Client: My target is the ribosome maturation factor RimM.

Target sequence: MTQPNPPSPESDATQDVAIGKLQKPRGLKGEIFCHPLTDFVERFGELETVTAVLLDGRREVLNLEDSRMYGNRLAMKFEGYDTPEDVGTFRNAELVVPIDETFQLPEDTFYVYDIVGMVVETEEGESVGTVKEVMNLPANDVYVVDRKGEEVLIPAVKELVTINGAAKKIVVRPLEGLI

Starting binder: MKKVRIWLFIYRGKDGGIIVDAVVRESSSDRLKVFVAPAGDDLLIIRIDFDADKYSLEEVFDEVLDKLEEFLRR

Predicted starting complex, target first:
Amino acid sequence: MTQPNPPSPESDATQDVAIGKLQKPRGLKGEIFCHPLTDFVERFGELETVTAVLLDGRREVLNLEDSRMYGNRLAMKFEGYDTPEDVGTFRNAELVVPIDETFQLPEDTFYVYDIVGMVVETEEGESVGTVKEVMNLPANDVYVVDRKGEEVLIPAVKELVTINGAAKKIVVRPLEGLI
Amino acid sequence: MKKVRIWLFIYRGKDGGIIVDAVVRESSSDRLKVFVAPAGDDLLIIRIDFDADKYSLEEVFDEVLDKLEEFLRR
């Protein structure tokens, strides 16, 4: 019996990244609203499949037919789901993709799970700390940086931070009196 | 619990409007401190440390106003 090389324990665990949250049905033809969990909503049109994780933990692979902006949300249509009743069970489900199939983001853009754990330094190389949390606030995200047991909060804006993904490092401009 | 750190992140939007994020955390400091720092033209950061057992809110607001006046004279 030939068997593919057994996956390592890490490869057996599907690592999924949430990219959206399904909301209520839209219209009469099986569309459903989706709140995107990524800033790059135009990339949803590149997906062929996505997995819905229902509130009870069931997983359903969906074939994406169409997604488009509808107001400030996406309206999504999945193959085989053609009525409001067909999609009603997906209300509040998370849409996920495997981590190795995540969107290729523009340079200088990162998912939250990539940010936690990064080392933070000033532009002059002085250590600030390590990101322990990302806060999603109404205006901008904020990195919570652990600096030897104290917290430093850094807004995730280009005026202040530069992320080096290859080095897993965030470089911050010094803020006099704060950093 | 008594030692408070308040972060205010004050943003200028593209329409000229002001948007404020506010975060309240614990502080290890028992001193009243207020720091005001700009980050470019469109973000102002204010951090307020105080011990609520040592300072009234009026004393804290007075120090915030003093620091803002210093900043605006620059």

Consultant: All structures and binding effects here are computed estimates that only experiments could confirm.

Client: Binder D21 lies against target L137 and A139 and hydrogen-bonds to the backbone of A139 and N140, while binder S28 hydrogen-bonds to E150. Is the D21L/S28R variant a weaker or stronger partner?

Consultant: Far weaker, the predictions suggest, with no reliable binding arrangement. Leucine's side chain cannot form hydrogen bonds, which may matter, though S28R could also contribute.

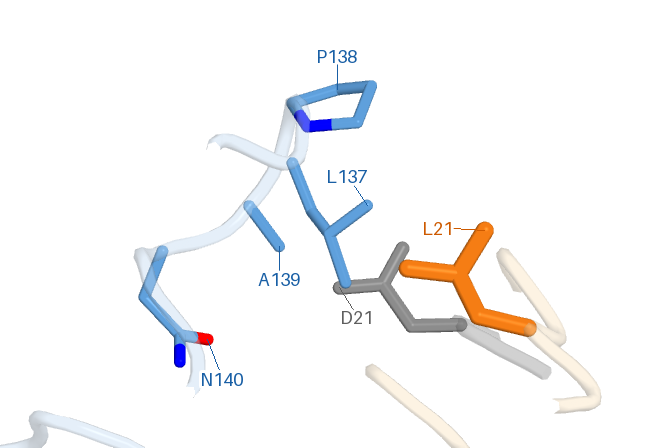
D21L near target L137 to N140, with the old side chain gray, the new one orange and target residues blue. Here and below, any dashes link polar atoms that lie close in one sampled model; the description keeps to bonds found in a majority of the models.

Client: Binder W7 rests on target V152 and L153, and L43 on P155. How would W7Y/L43A change engagement?

Consultant: It is predicted to weaken it. Y7 hydrogen-bonds to the L153 backbone but leaves V152, A43 loses P155, and binder D21 loses its bond to N140. Smaller side chains probably cover this hydrophobic patch less well.

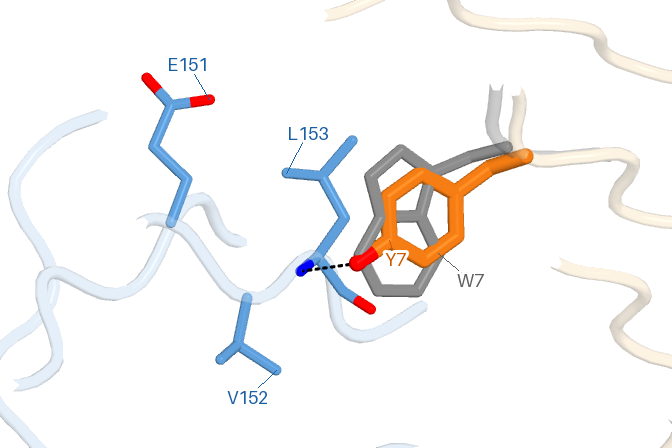
W7Y beside target E151, V152 and L153.

Client: Binder V23 touches target M135, L137 and L153. Does V23L/S28K, which also replaces E150's serine partner, enhance binding?

Consultant: No, predicted binding falls. L23 gives up L153, and K28 bonds to the target's G149 backbone instead of E150. Both longer side chains may fit less well.

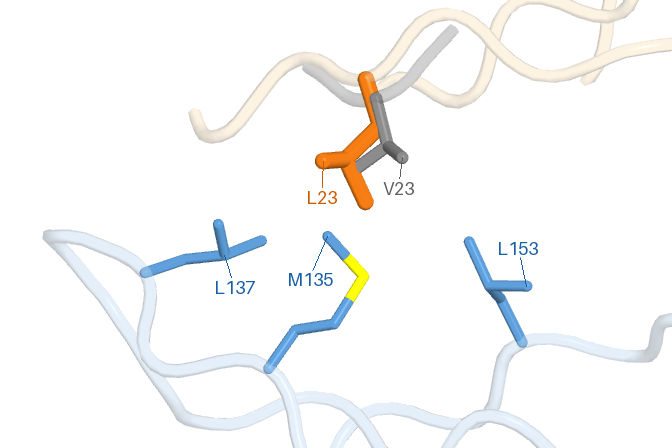
V23L with target M135, L137 and L153.

Client: Binder F35 sits against target G177 and L178, while helix residue D66 has no lasting target contact. Is F35V/D66R weaker or stronger?

Consultant: Stronger, by prediction, so it becomes the current lead. V35 keeps both contacts, while binder W7 gains L178 and I45 gains L175. Removing the ring may let the target's tail settle closer. R66 stays off the interface, but its share cannot be separated.

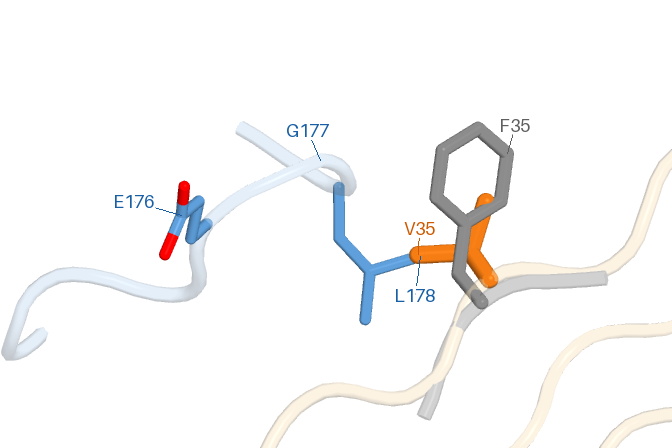
F35V beside target E176, G177 and L178.

Client: How would D21S/L43M change the current lead's engagement, given D21's backbone bonds and L43's contact with target P155?

Consultant: Modelled engagement weakens greatly. M43 retains P155, but S21 only grazes L137 and P138, and binder Y11 loses N140 and P155. Serine is probably too short to replace aspartate's bonds.

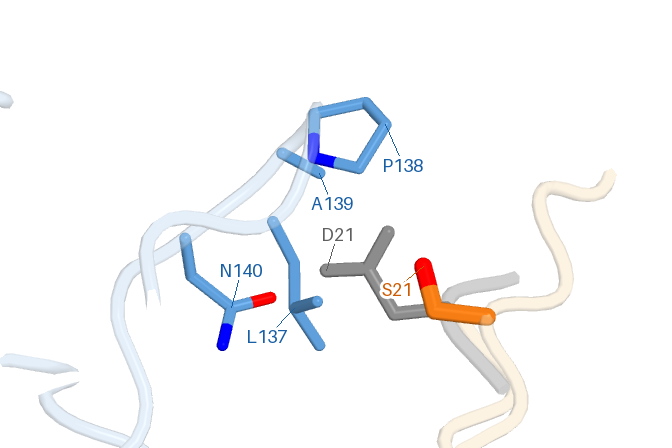
D21S against target L137 to N140.

Client: Binder Y11 covers target A139, N140 and P155, and I19 brushes A139. V23 meets M135, L137 and L153, and R25 forms a salt bridge with E151. Does Y11W/I19E/V23W/R25N enhance binding?

Consultant: No, predicted binding drops sharply, and no convincing complex emerges. Crowding by the tryptophans or loss of the salt bridge could be responsible.

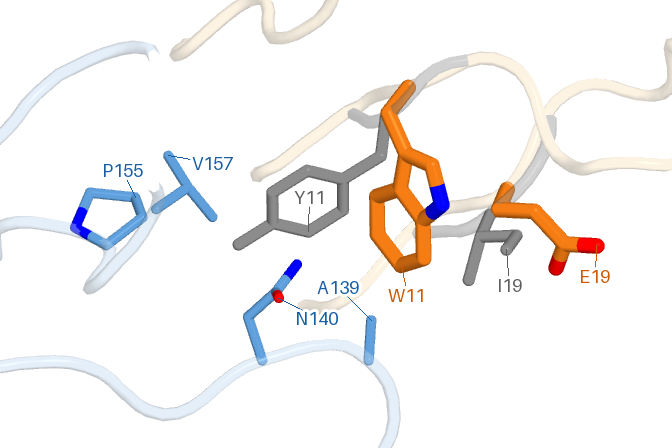
Y11W and I19E overlaid on the current lead's pose, near target A139, N140, P155 and V157.

Client: Is A22I/V23A/A52S/D62N a weaker or stronger partner? Of these binder residues, only V23 steadily touches the target, at M135, L137 and L153.

Consultant: Stronger in the model, and this becomes the current lead, retaining F35V/D66R. A23 touches only M135, I22 skims L137, and S52 and N62 stay clear. Binder F9 gains L137 and R25 gains L153. Alanine may make room for these neighbors, although no mutation is isolated.

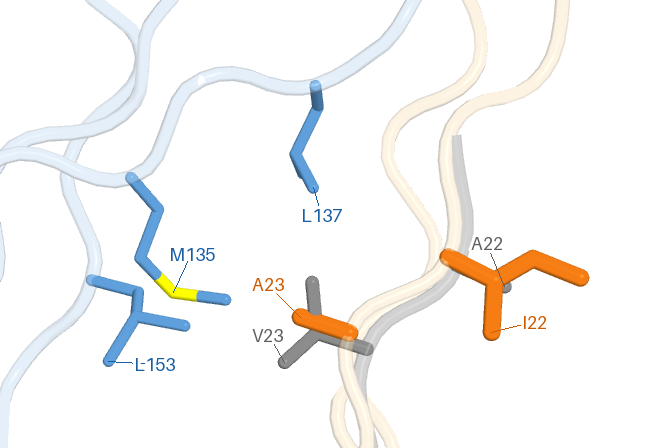
V23A and A22I near target M135, L137 and L153.

Client: Binder A23 touches target M135, while R25 now pairs with E133 and E151 and leans on L153. V36 has no stable contact, and A39 grazes L160 and L175. How would A23L/R25T/V36M/A39Y change engagement?

Consultant: It is expected to weaken it. L23 adds L137, V142 and L153, Y39 reaches L160, R173 and the P174 backbone, and M36 stays away. However, T25 forfeits the salt bridges, and binder W7, F9 and D21 lose some packing. The added contacts apparently cannot compensate.

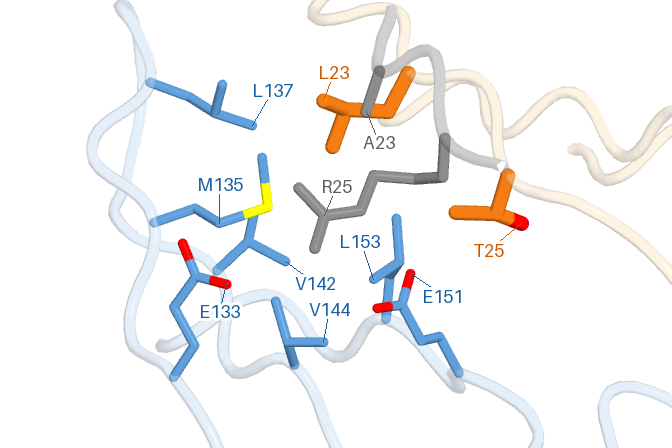
A23L and R25T among target E133, M135, L137, V142, V144, E151 and L153.

Client: Neither G17 in a binder strand nor L65 in its helix holds on to the target. Does G17S/L65V enhance binding?

Consultant: No, predicted binding is essentially unaltered, and the current lead stays. Neither replacement engages the target, which probably explains it.

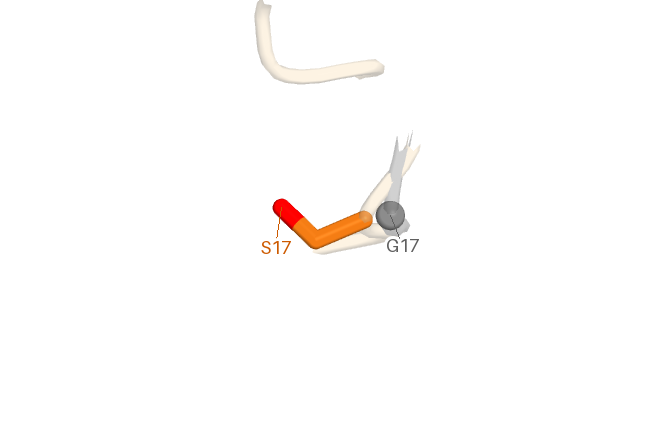
G17S, with no target residue close enough to show.

Client: Binder R5 lightly touches target E150 and E151, and loop residue R31 makes no steady contact. Is R5E/R31P weaker or stronger?

Consultant: Weaker, the model suggests. E5 still brushes E151 and P31 stays clear, but binder S28 loses its bond to E150. The acidic surface may repel glutamate, or proline may reshape the loop near S28.

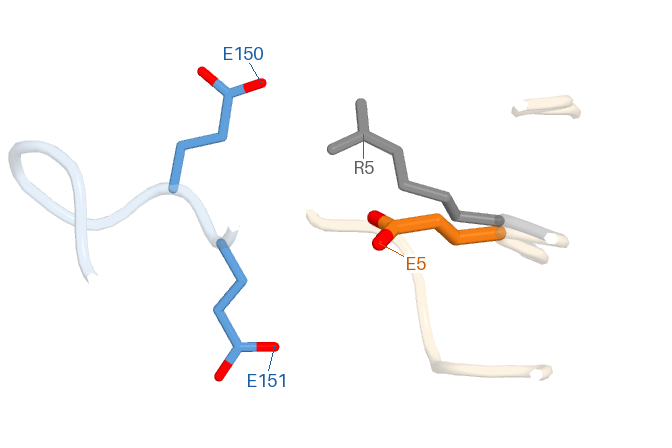
R5E beside target E150 and E151.

Client: Binder F9 nestles among target L137, V142, L153 and P155. How would F9H/R25Y, which also replaces the salt-bridging arginine, change engagement?

Consultant: The prediction is a large weakening, without a dependable pose. Histidine is rather polar for that hydrophobic patch, and tyrosine has no positive charge for the glutamates, so either could be responsible.

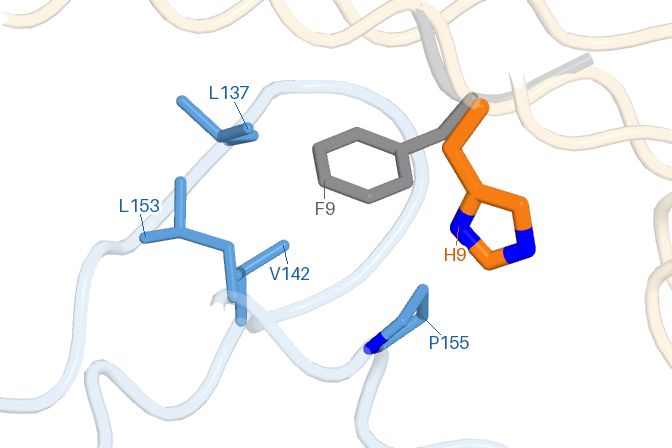
F9H overlaid on the current lead's pose, amid target L137, V142, L153 and P155.

Client: Binder A23 meets target M135, R25 pairs with E133 and E151, S28 bonds to E150, and R47 lies along L178. Does A23G/R25I/S28A/R47Y enhance binding?

Consultant: No, computed binding is much poorer, and the binder's placement is uncertain. I25 and A28 cannot supply the polar contacts to the glutamates, and glycine may loosen the strand.

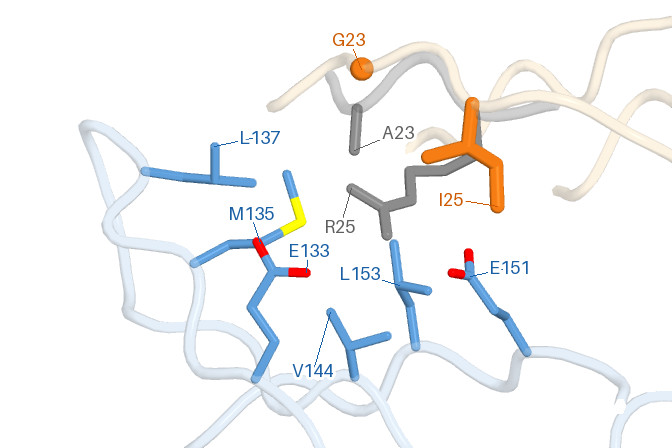
R25I and A23G overlaid on the current lead's pose, near target E133, M135, L137, V144, E151 and L153.

Client: Binder D21 bonds to the target backbone at A139 and N140, and A23 rests on M135. Is D21Y/A23L weaker or stronger?

Consultant: Much weaker, by prediction. Y21 covers L137 to A139 and bonds to A139 but not N140, while L23 adds L153. Binder F9 loses L137, and Y11 loses P155 despite a new bond to N140. The extra bulk may displace these neighbors.

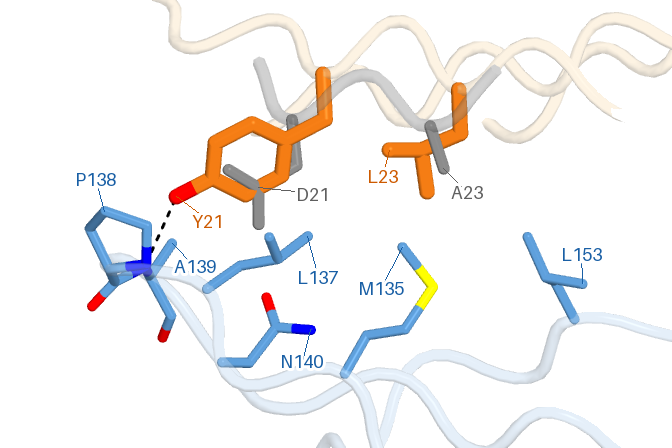
D21Y and A23L with target M135, L137 to N140, and L153.

Client: Binder I45 contacts target P155, L175 and L178. How would D21E/I45R, which also lengthens the aspartate at the A139 loop, change engagement?

Consultant: It greatly weakens modelled engagement. E21 keeps the A139 bond but misses N140, R45 leaves L175, and binder W7 and F9 lose L178 and L137, respectively. Charge alone may not suffice at 21, though putting arginine against a hydrophobic surface could also be costly.

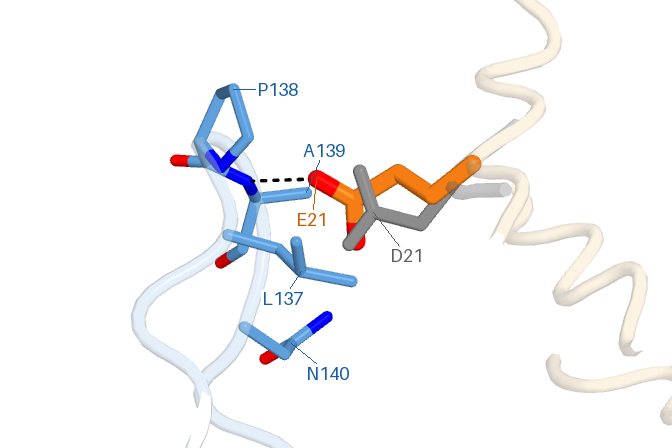
D21E beside target L137 to N140.

Client: Binder Y11 covers target A139, N140 and P155, A23 touches M135, R25 pairs with E133 and E151, and A39 skims L160 and L175. Does Y11F/A23S/R25E/A39V enhance binding?

Consultant: No, predicted binding falls steeply, with no trustworthy pose. E25 would face the target's glutamates with a like charge, a plausible cause, though the other mutations may contribute.

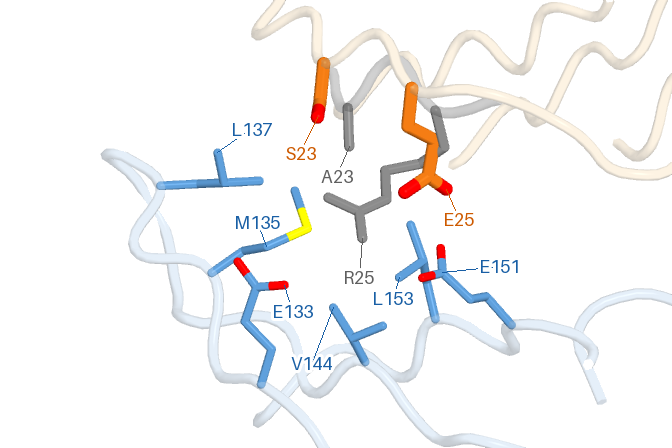
R25E and A23S overlaid on the current lead's pose, near target E133, M135, L137, V144, E151 and L153.

Client: Which design comes out best overall?

Consultant: The one combining F35V/D66R with A22I/V23A/A52S/D62N. It has a confidently modelled interface and is predicted to bind better than the start.

Final sequence: MKKVRIWLFIYRGKDGGIIVDIAVRESSSDRLKVVVAPAGDDLLIIRIDFDSDKYSLEEVFNEVLRKLEEFLRR

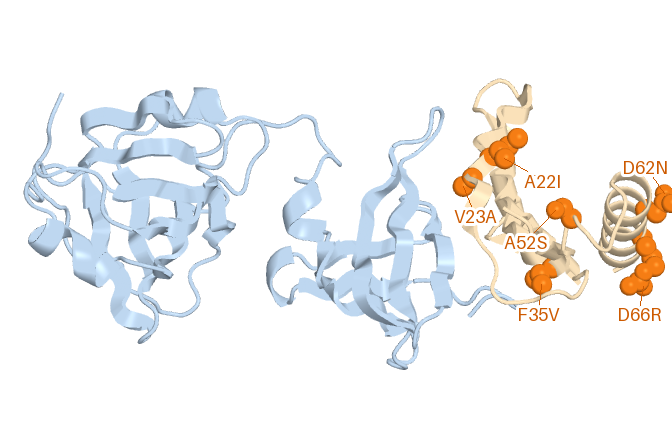
The final complex, with the target pale blue, the binder pale orange and side chains that differ from the start as orange spheres.

Client: What does this target want from a binder?

Consultant: The predictions favor a hydrophobic strand face with polar anchors, although mutations always come in groups, so individual roles are inferred. Binder aromatics W7, F9 and Y11 and aliphatic L43 and I45 cover the target surface around L153 and P155, while V35, A37 and R47 meet L178.

For anchors, they favor aspartate at binder position 21 for the target's A139 and N140 backbone, arginine at 25 for E133 and E151, and serine at 28 for E150. Every variant replacing one of these fares worse. The best design also has compact side chains, alanine at 23 and valine at 35, which seem to leave room for neighbors.

The predictions argue against bulk at 23, extra negative charge facing the target's glutamates, polar or charged replacements at 9 and 45, and trading an anchor for more hydrophobic contact.